Engineer: A loop histidine sits in the middle of this site, on a CdiI immunity protein domain-containing protein from Streptomyces.

The target is MPHLSSDESVRNFFECFLGVEFVDDIDKFRPNIVRRDKRKGDVVRDTPLARHVREALEYLLRERPVTAEQWGQLTHVFFYEEDRLYAYLQDLYDYFYADRKEPPVAPDPEAPPPEKFW

The starting antibody Fv is VH: QVQLQQSGAELMKPGASVKISCKATGYIFDRYFIEWVKQRPGHGLEWIGEIFPYSSGTHYNEKFKGKATFTADKSSNTAYMQLSSLTSEDSAVYYCARERGGRAHAFDYWGQGTSVTVSS VL: DIKMTQSPSSMYASLGERVTITCKASQDIFGGLNWFQQKPGKSPKTLIYRADKLADGVPSRFSGSGSGQDYSLTISSLEYEDMGIYYCLQSRLNKGTFGSGTKLEIK

Computed backbone of the complex, before any changes:
Amino acid sequence: MPHLSSDESVRNFFECFLGVEFVDDIDKFRPNIVRRDKRKGDVVRDTPLARHVREALEYLLRERPVTAEQWGQLTHVFFYEEDRLYAYLQDLYDYFYADRKEPPVAPDPEAPPPEKFW
Amino acid sequence: QVQLQQSGAELMKPGASVKISCKATGYIFDRYFIEWVKQRPGHGLEWIGEIFPYSSGTHYNEKFKGKATFTADKSSNTAYMQLSSLTSEDSAVYYCARERGGRAHAFDYWGQGTSVTVSS
Amino acid sequence: DIKMTQSPSSMYASLGERVTITCKASQDIFGGLNWFQQKPGKSPKTLIYRADKLADGVPSRFSGSGSGQDYSLTISSLEYEDMGIYYCLQSRLNKGTFGSGTKLEIK
């Protein structure tokens, strides 16, 4: 298991939301994190979920505690290279908490593996 | 074309161990989880667990810890499940299946099944 | 542990009828639910993944829906080849839990 927060809800998020089924529907998930405000545009919700996801992503991006191999085993989503995993997590953070407009691009499960990986 | 070929039927005595093989062809073996599923008549399907052949990392259904052990041989593209201390409750058809990356437990290819019968 | 309650356990339906099978999870599974079909004497086959996405090669008369704890599989117009046992599987937390199955028989 990656060294995530000991908070059970944060752990469940990463095991449930950043796994295989989550990455295909991230744009449908975003409204749970961000609401639209008529004057301010997109505003991060003041909820435990939005705070816990933010904290988890900030921890992952700061400490990089998980290799791409460990991530693949945990989530069944295979980036093959560590830099691609963390680039994806940065894009996800920006999509939820900064100014990225497009959902992050997950690996294509139909693509053949690179010749060398991990 | 992806194919999972399982070993043949086994007739076993109580207390013995059996090892079921699942040989994969048509894809890059160590890139995909291999899932194991039990089916007893009248009891439906039960997920036993999975192995990721590249790392030999495993996840087990708690019910089957101590009963089932997974291994994989990357040189022969074959996954194995060993069942120990067999009882009549272990009499079932056992399936291996491939999980498609990016689609959790969407088992896109299944083996033909291996019947294990534990005689009393 | 997440428990799955599948209903009905068995049913009869006529050719051309609309058939609905349901699964309820003991907690929110956020769409992490797959549907499988097992025809007599055959290995299981994936029909639907992630609650509502049709697997490759599966006829369009099959559809899935649901969110939270409540999910269903629908066959819009039953055909003879649809006879068999249907299972849901929740796929959260790197562990799977199958529903108990629904045996579908043609009148």

Analyst: That histidine, H76, hydrogen bonds to H:E50 and H:E99. H: and L: mark the antibody's heavy and light chains, each numbered sequentially, and unprefixed residues are the target's. All structures and outcomes here are computed predictions, and real binding may differ.

Engineer: What does H:G102->Y/L:K53->R/L:L93->T do?

Analyst: It ranks far lower than the starting baseline, with no reliable pose. H:G102 in CDR-H3 lies near V20, H76 and P109, where a ring may not fit. L:L93 in CDR-L3 rests on N12 in the baseline, while L:K53 has no regular partner.

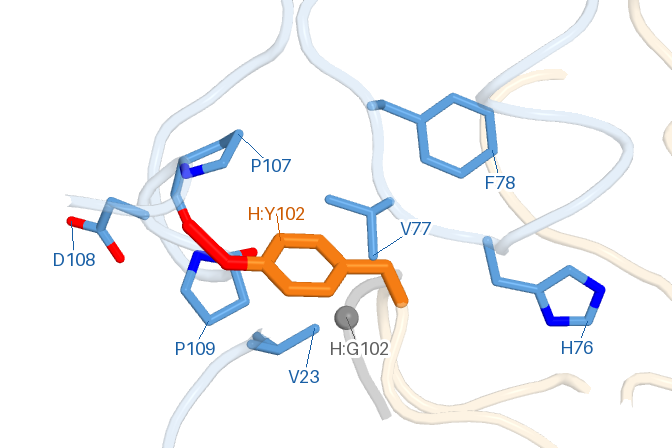
H:G102->Y near H76, V77 and P109, with the old side chain gray, the new one orange and target residues blue. The close-ups each come from a single predicted structure, whose polar contacts are dashed; some don't hold up in repeat predictions, and the text doesn't count them.

Engineer: And H:G57->T/H:G102->P/L:L93->V?

Analyst: Again far lower, and the complex is uncertain. H:G57 in CDR-H2 only grazes Q73 in the baseline. Replacing two glycines restricts both loops' backbones, which may matter, though the shortened leucine could also contribute.

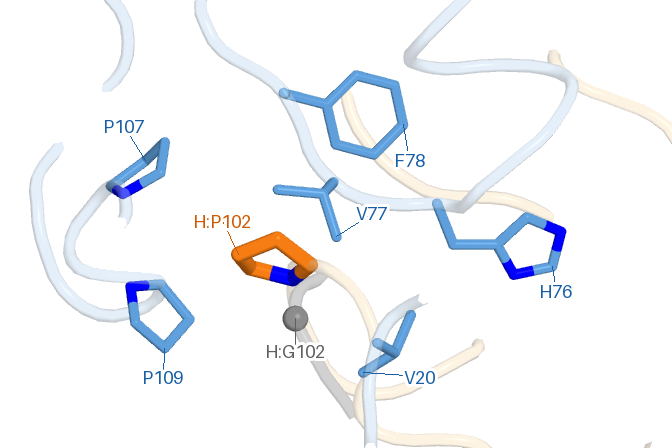
H:G102->P laid onto the baseline pose, near V20, H76 and P109.

Engineer: How does H:E50->Q/H:Y54->F/L:F30->I fare?

Analyst: These conservative mutations rank far lower and leave no trustworthy pose. They remove the charge bonding to H76, the hydroxyl of a tyrosine lying against E69, F117 and W118, and the CDR-L1 ring on F17. Any of those losses could be responsible.

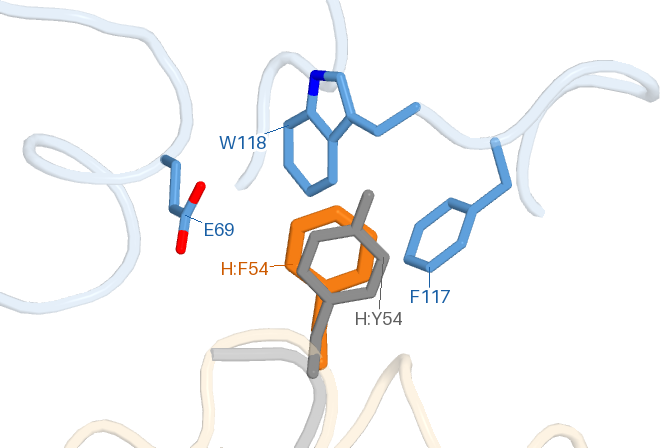
H:Y54->F beside E69, F117 and W118.

Engineer: What about H:T58->A/L:G32->V?

Analyst: The pair ranks lower, without a dependable pose. In the baseline H:T58 merely brushes Q73, and L:G32 brushes E21. Valine might crowd CDR-L1, but such faint contacts explain little.

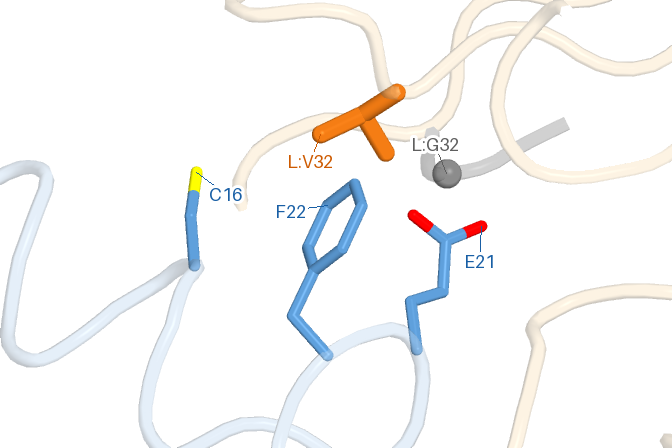
L:G32->V near C16, E21 and F22.

Engineer: Where does H:Y54->E/H:E99->D/L:S91->W land?

Analyst: Lower, with the placement unresolved. Glutamate replaces a packing ring with negative charge near E69, aspartate may be too short to reach H76, and tryptophan adds bulk where serine skims E21. All three are plausible costs.

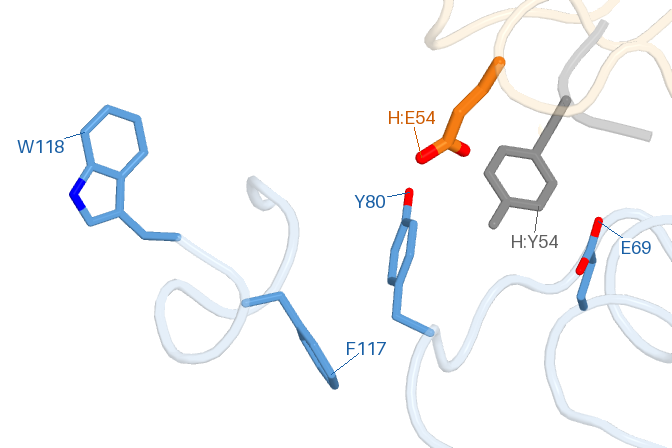
H:Y54->E among E69, Y80, F117 and W118.

Engineer: What happens with H:I28->Y/H:Y32->F/L:K53->R?

Analyst: This variant ranks higher and becomes the baseline. Three positions without steady contacts gain them. In CDR-H1, H:Y28 lies along E110, A111, P112 and P113, and H:F32 meets P109 and E110; flat aromatic rings generally pack well on proline. In CDR-L2, L:R53 forms a salt bridge with D25, despite nearby K28. Together these seem to outweigh a lost bridge from H:R100 to E110.

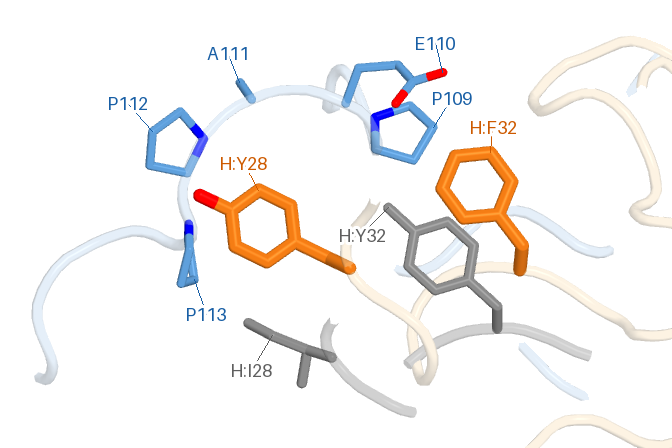
H:I28->Y/H:Y32->F along the target loop from P109 to P113.

Engineer: How about H:F33->Y/H:R103->L/L:N94->Q?

Analyst: That ranks far lower. H:F33 packs against G72, Q73 and H76; tyrosine keeps H76 and bonds to the G72 backbone, but loses the Q73 packing. Leucine gives up the H:R103 salt bridge with D24, probably a poor trade beside an acidic patch. L:Q94 stays as marginal as the asparagine.

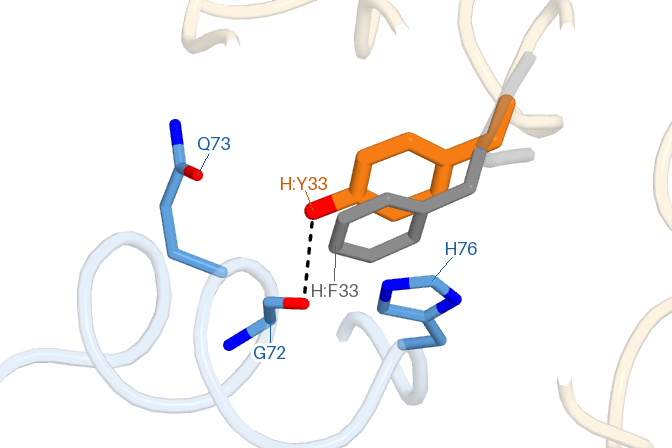
H:F33->Y beside G72, Q73 and H76.

Engineer: And H:F33->Y/L:R53->N/L:S91->G?

Analyst: It ranks lower, and the pose moves. This time the tyrosine contacts V20 and hydrogen bonds to H76, while H:E50 loses its bond to that histidine, so the hydroxyl may disturb the central arrangement. Neutral L:N53 forfeits the D25 bridge, and L:G91 only grazes F22.

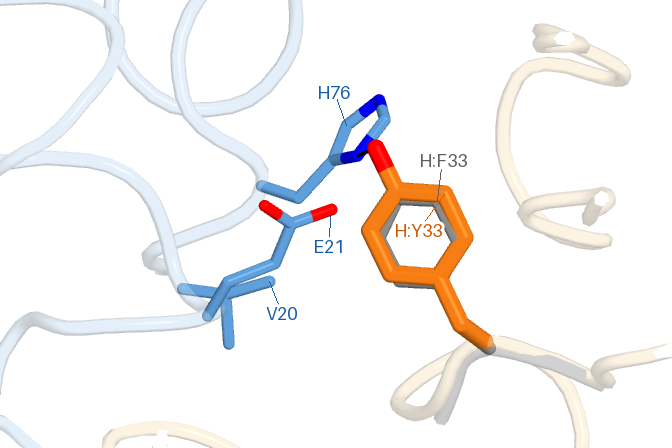
H:F33->Y near V20, E21 and H76, with the old binder laid onto the new pose.

Engineer: What comes of H:Y28->I/H:G102->I/L:L93->Y?

Analyst: A far lower rank, and no credible pose. The ring covering the proline loop is gone, while bulk replaces a glycine close to E21 and V23 and a leucine now resting on T75. Lost packing and crowding could both contribute.

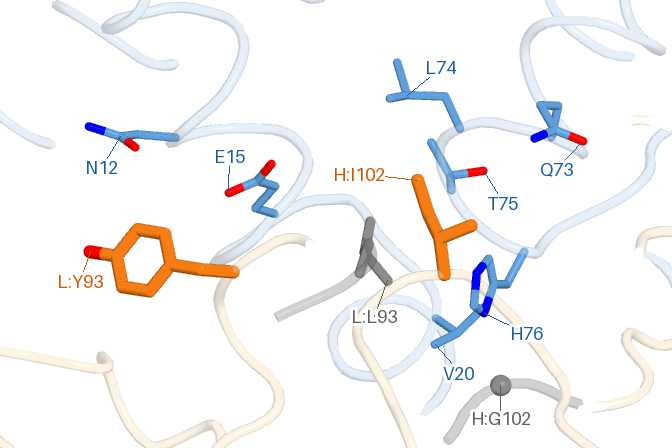
H:G102->I/L:L93->Y laid onto the baseline pose, near E15, V20, T75 and H76.

Engineer: How does H:S55->T/H:G57->D/L:R92->Y compare?

Analyst: It ranks lower, in a shifted pose. Threonine loses the serine's hydrogen bond to Q73 and its contact with E69, and H:D57 hardly reaches H76. L:Y92 finds nothing to replace the arginine's salt bridge with E15. H:E50 also releases H76, so several polar anchors go together.

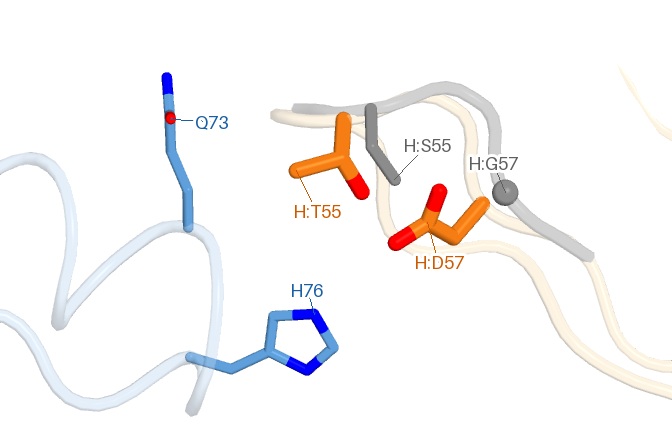
H:S55->T/H:G57->D near Q73 and H76, with the old binder laid onto the new pose.

Engineer: What about H:F32->K/H:R98->D?

Analyst: The variant ranks far lower. Lysine swaps ring packing on P109 and E110 for a bond to the P109 backbone and a salt bridge with E110. But H:R98 already bridges to E110, and aspartate cannot. The bridge merely changes hands, and reversing a charge at the base of CDR-H3 may also unsettle that loop.

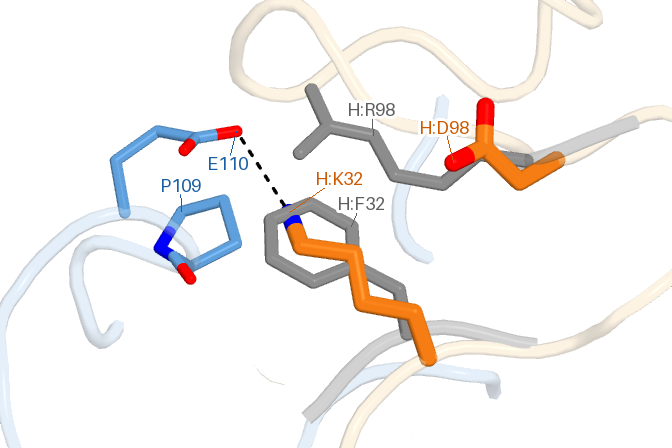
H:F32->K/H:R98->D beside P109 and E110.

Engineer: And H:G102->S/L:R53->W/L:L93->I?

Analyst: Lower than the baseline. Serine gains a hydrogen bond to D24, but tryptophan only leans on D25 where arginine pairs with its charge. Isoleucine loses the leucine's T75 packing and just skims C16. The new bond apparently cannot cover those losses.

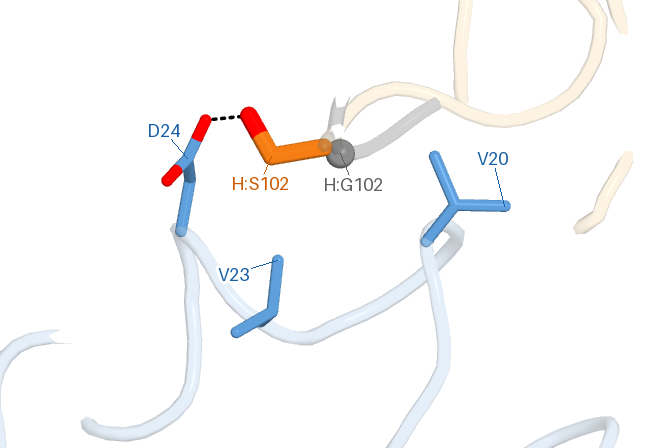
H:G102->S near V20, V23 and D24.

Engineer: Where does H:D30->A/H:F52->Q rank?

Analyst: Higher, so both mutations enter the baseline. The CDR-H1 aspartate has no steady contact, whereas alanine packs on F117, and a methyl plausibly suits that ring better than a charge. H:Q52 keeps the F78 contact but drops G72. H:Y28 gains W118, H:F33 gains F78 and H:Y54 gains K116, although H:F32 leaves P109 and E110. Neither mutation can take sole credit.

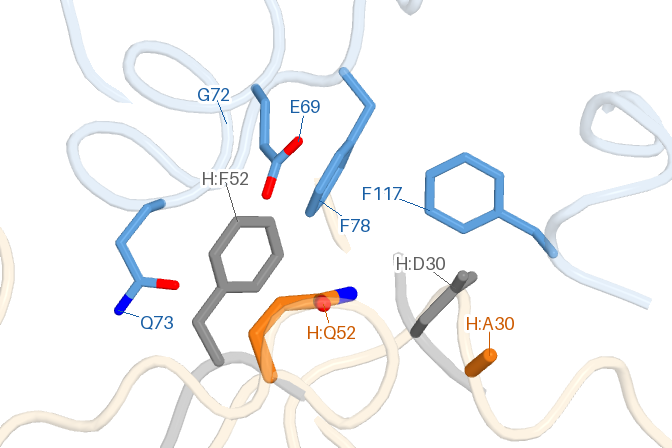
H:D30->A/H:F52->Q among G72, Q73, F78 and F117.

Engineer: What does H:Y54->I/L:L93->V do?

Analyst: It ranks far lower. Isoleucine keeps F117 and trades K116 for F78 and Y80, while H:A30 loses F117. L:L93 by now spans E15, G19, L74 and T75, and the shorter valine keeps only E15 and T75. Both replacements are hydrophobic, so shape and reach probably matter.

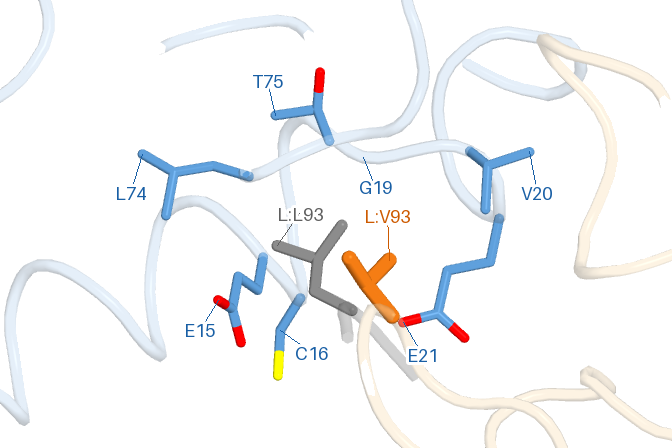
L:L93->V near E15, G19, L74 and T75.

Engineer: How about H:T58->I/H:G101->L?

Analyst: The rank is far lower, and the antibody shifts. Leucine packs on P109, which glycine only grazes, while H:I58 loses a faint Q73 contact. H:R31 gains bonds to the target backbone but leaves F78, H:Y28 leaves P112, and H:A30 leaves F117. The added CDR-H3 bulk may push CDR-H1 out of place.

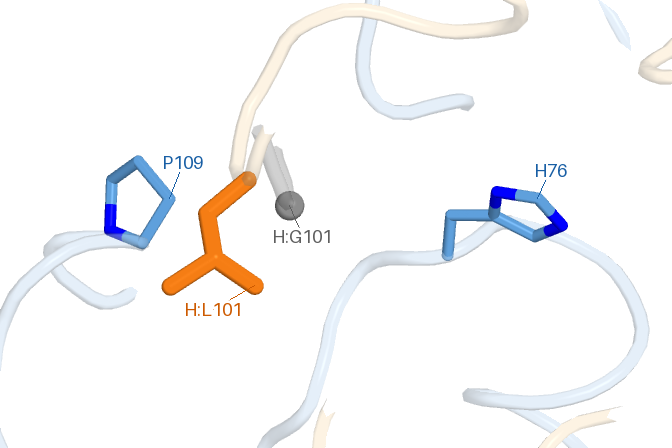
H:G101->L near H76 and P109.

Engineer: And H:F33->T/H:Y54->W?

Analyst: That pair ranks far lower and yields no convincing pose. Threonine is probably too small to cover Q73, H76 and F78 as phenylalanine does. Tryptophan may also fit poorly where tyrosine meets K116 and F117.

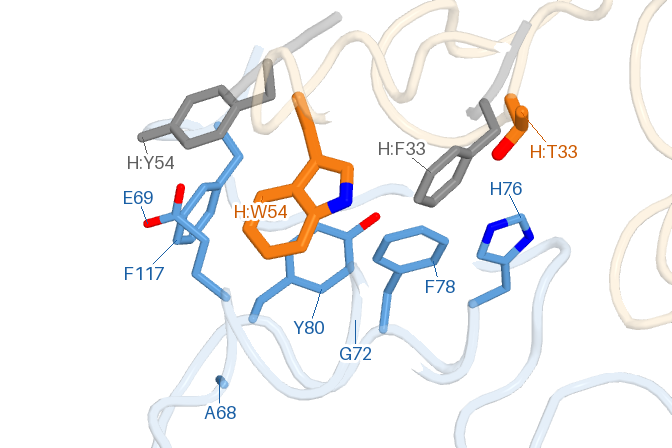
H:F33->T/H:Y54->W near H76, F78, Y80 and F117.

Engineer: What happens with H:T58->A/L:R50->S/L:G96->A?

Analyst: It ranks higher, and all three mutations are kept. L:R50 packs on F22 and bridges to D25; serine instead hydrogen bonds to D25, and its backbone bonds to K28. The smaller residue may let CDR-H3 settle, since H:R103 now bridges to D25, H:G102 pairs with the E21 backbone, and H:A104 replaces H:H105 against H76. H:A58 still only brushes Q73, and L:A96 has no steady contact. H:T58->A is tolerated here, which casts suspicion on its earlier companion, L:G32->V.

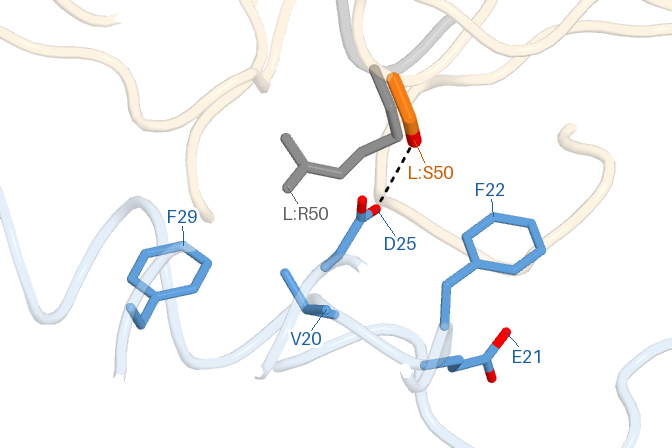
L:R50->S near E21, F22 and D25.

Engineer: Which design is best overall?

Analyst: That one, which ranks far higher than the start and has a confidently predicted interface. It carries H:I28->Y/H:D30->A/H:Y32->F/H:F52->Q/H:T58->A/L:R50->S/L:K53->R/L:G96->A.

Its sequence is VH: QVQLQQSGAELMKPGASVKISCKATGYYFARFFIEWVKQRPGHGLEWIGEIQPYSSGAHYNEKFKGKATFTADKSSNTAYMQLSSLTSEDSAVYYCARERGGRAHAFDYWGQGTSVTVSS VL: DIKMTQSPSSMYASLGERVTITCKASQDIFGGLNWFQQKPGKSPKTLIYSADRLADGVPSRFSGSGSGQDYSLTISSLEYEDMGIYYCLQSRLNKATFGSGTKLEIK

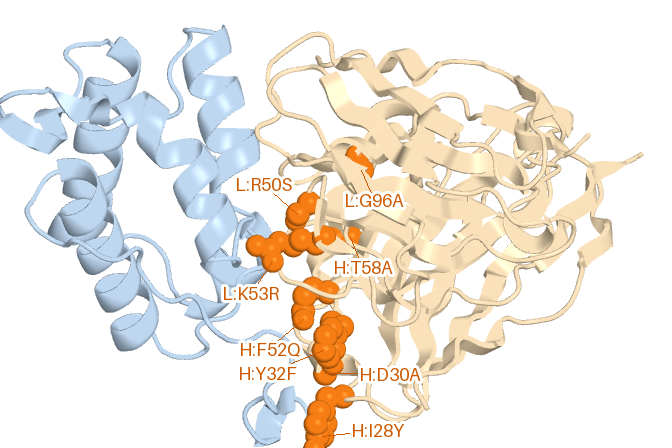
The whole final complex, with the target pale blue, the binder pale orange and side chains that differ from the start as orange spheres.

Engineer: So what does this target want from a binder?

Analyst: The predictions favor holding H76 with glutamates at H:50 and H:99 and phenylalanine at H:33, while H:S55 and H:H59 hydrogen bond to Q73. The proline loop and aromatic tail suit tyrosines at H:28 and H:54 and alanine at H:30, with H:R31 reaching F78 and Y80. Acidic D25 and E15 suit arginines at H:103, L:53 and L:92, alongside a small polar residue at L:50. Leucine at L:93 spans E15, L18, L74 and T75.

The predictions disfavor bulk at H:G101 and H:G102, reversing the H:R98 charge, and trading away the arginines' salt bridges to E15 or from L:53 to D25. Every variant replacing H:F33, H:Y54 or L:L93 also ranks lower. Because mutations always come in groups, these preferences are inferences about individual positions.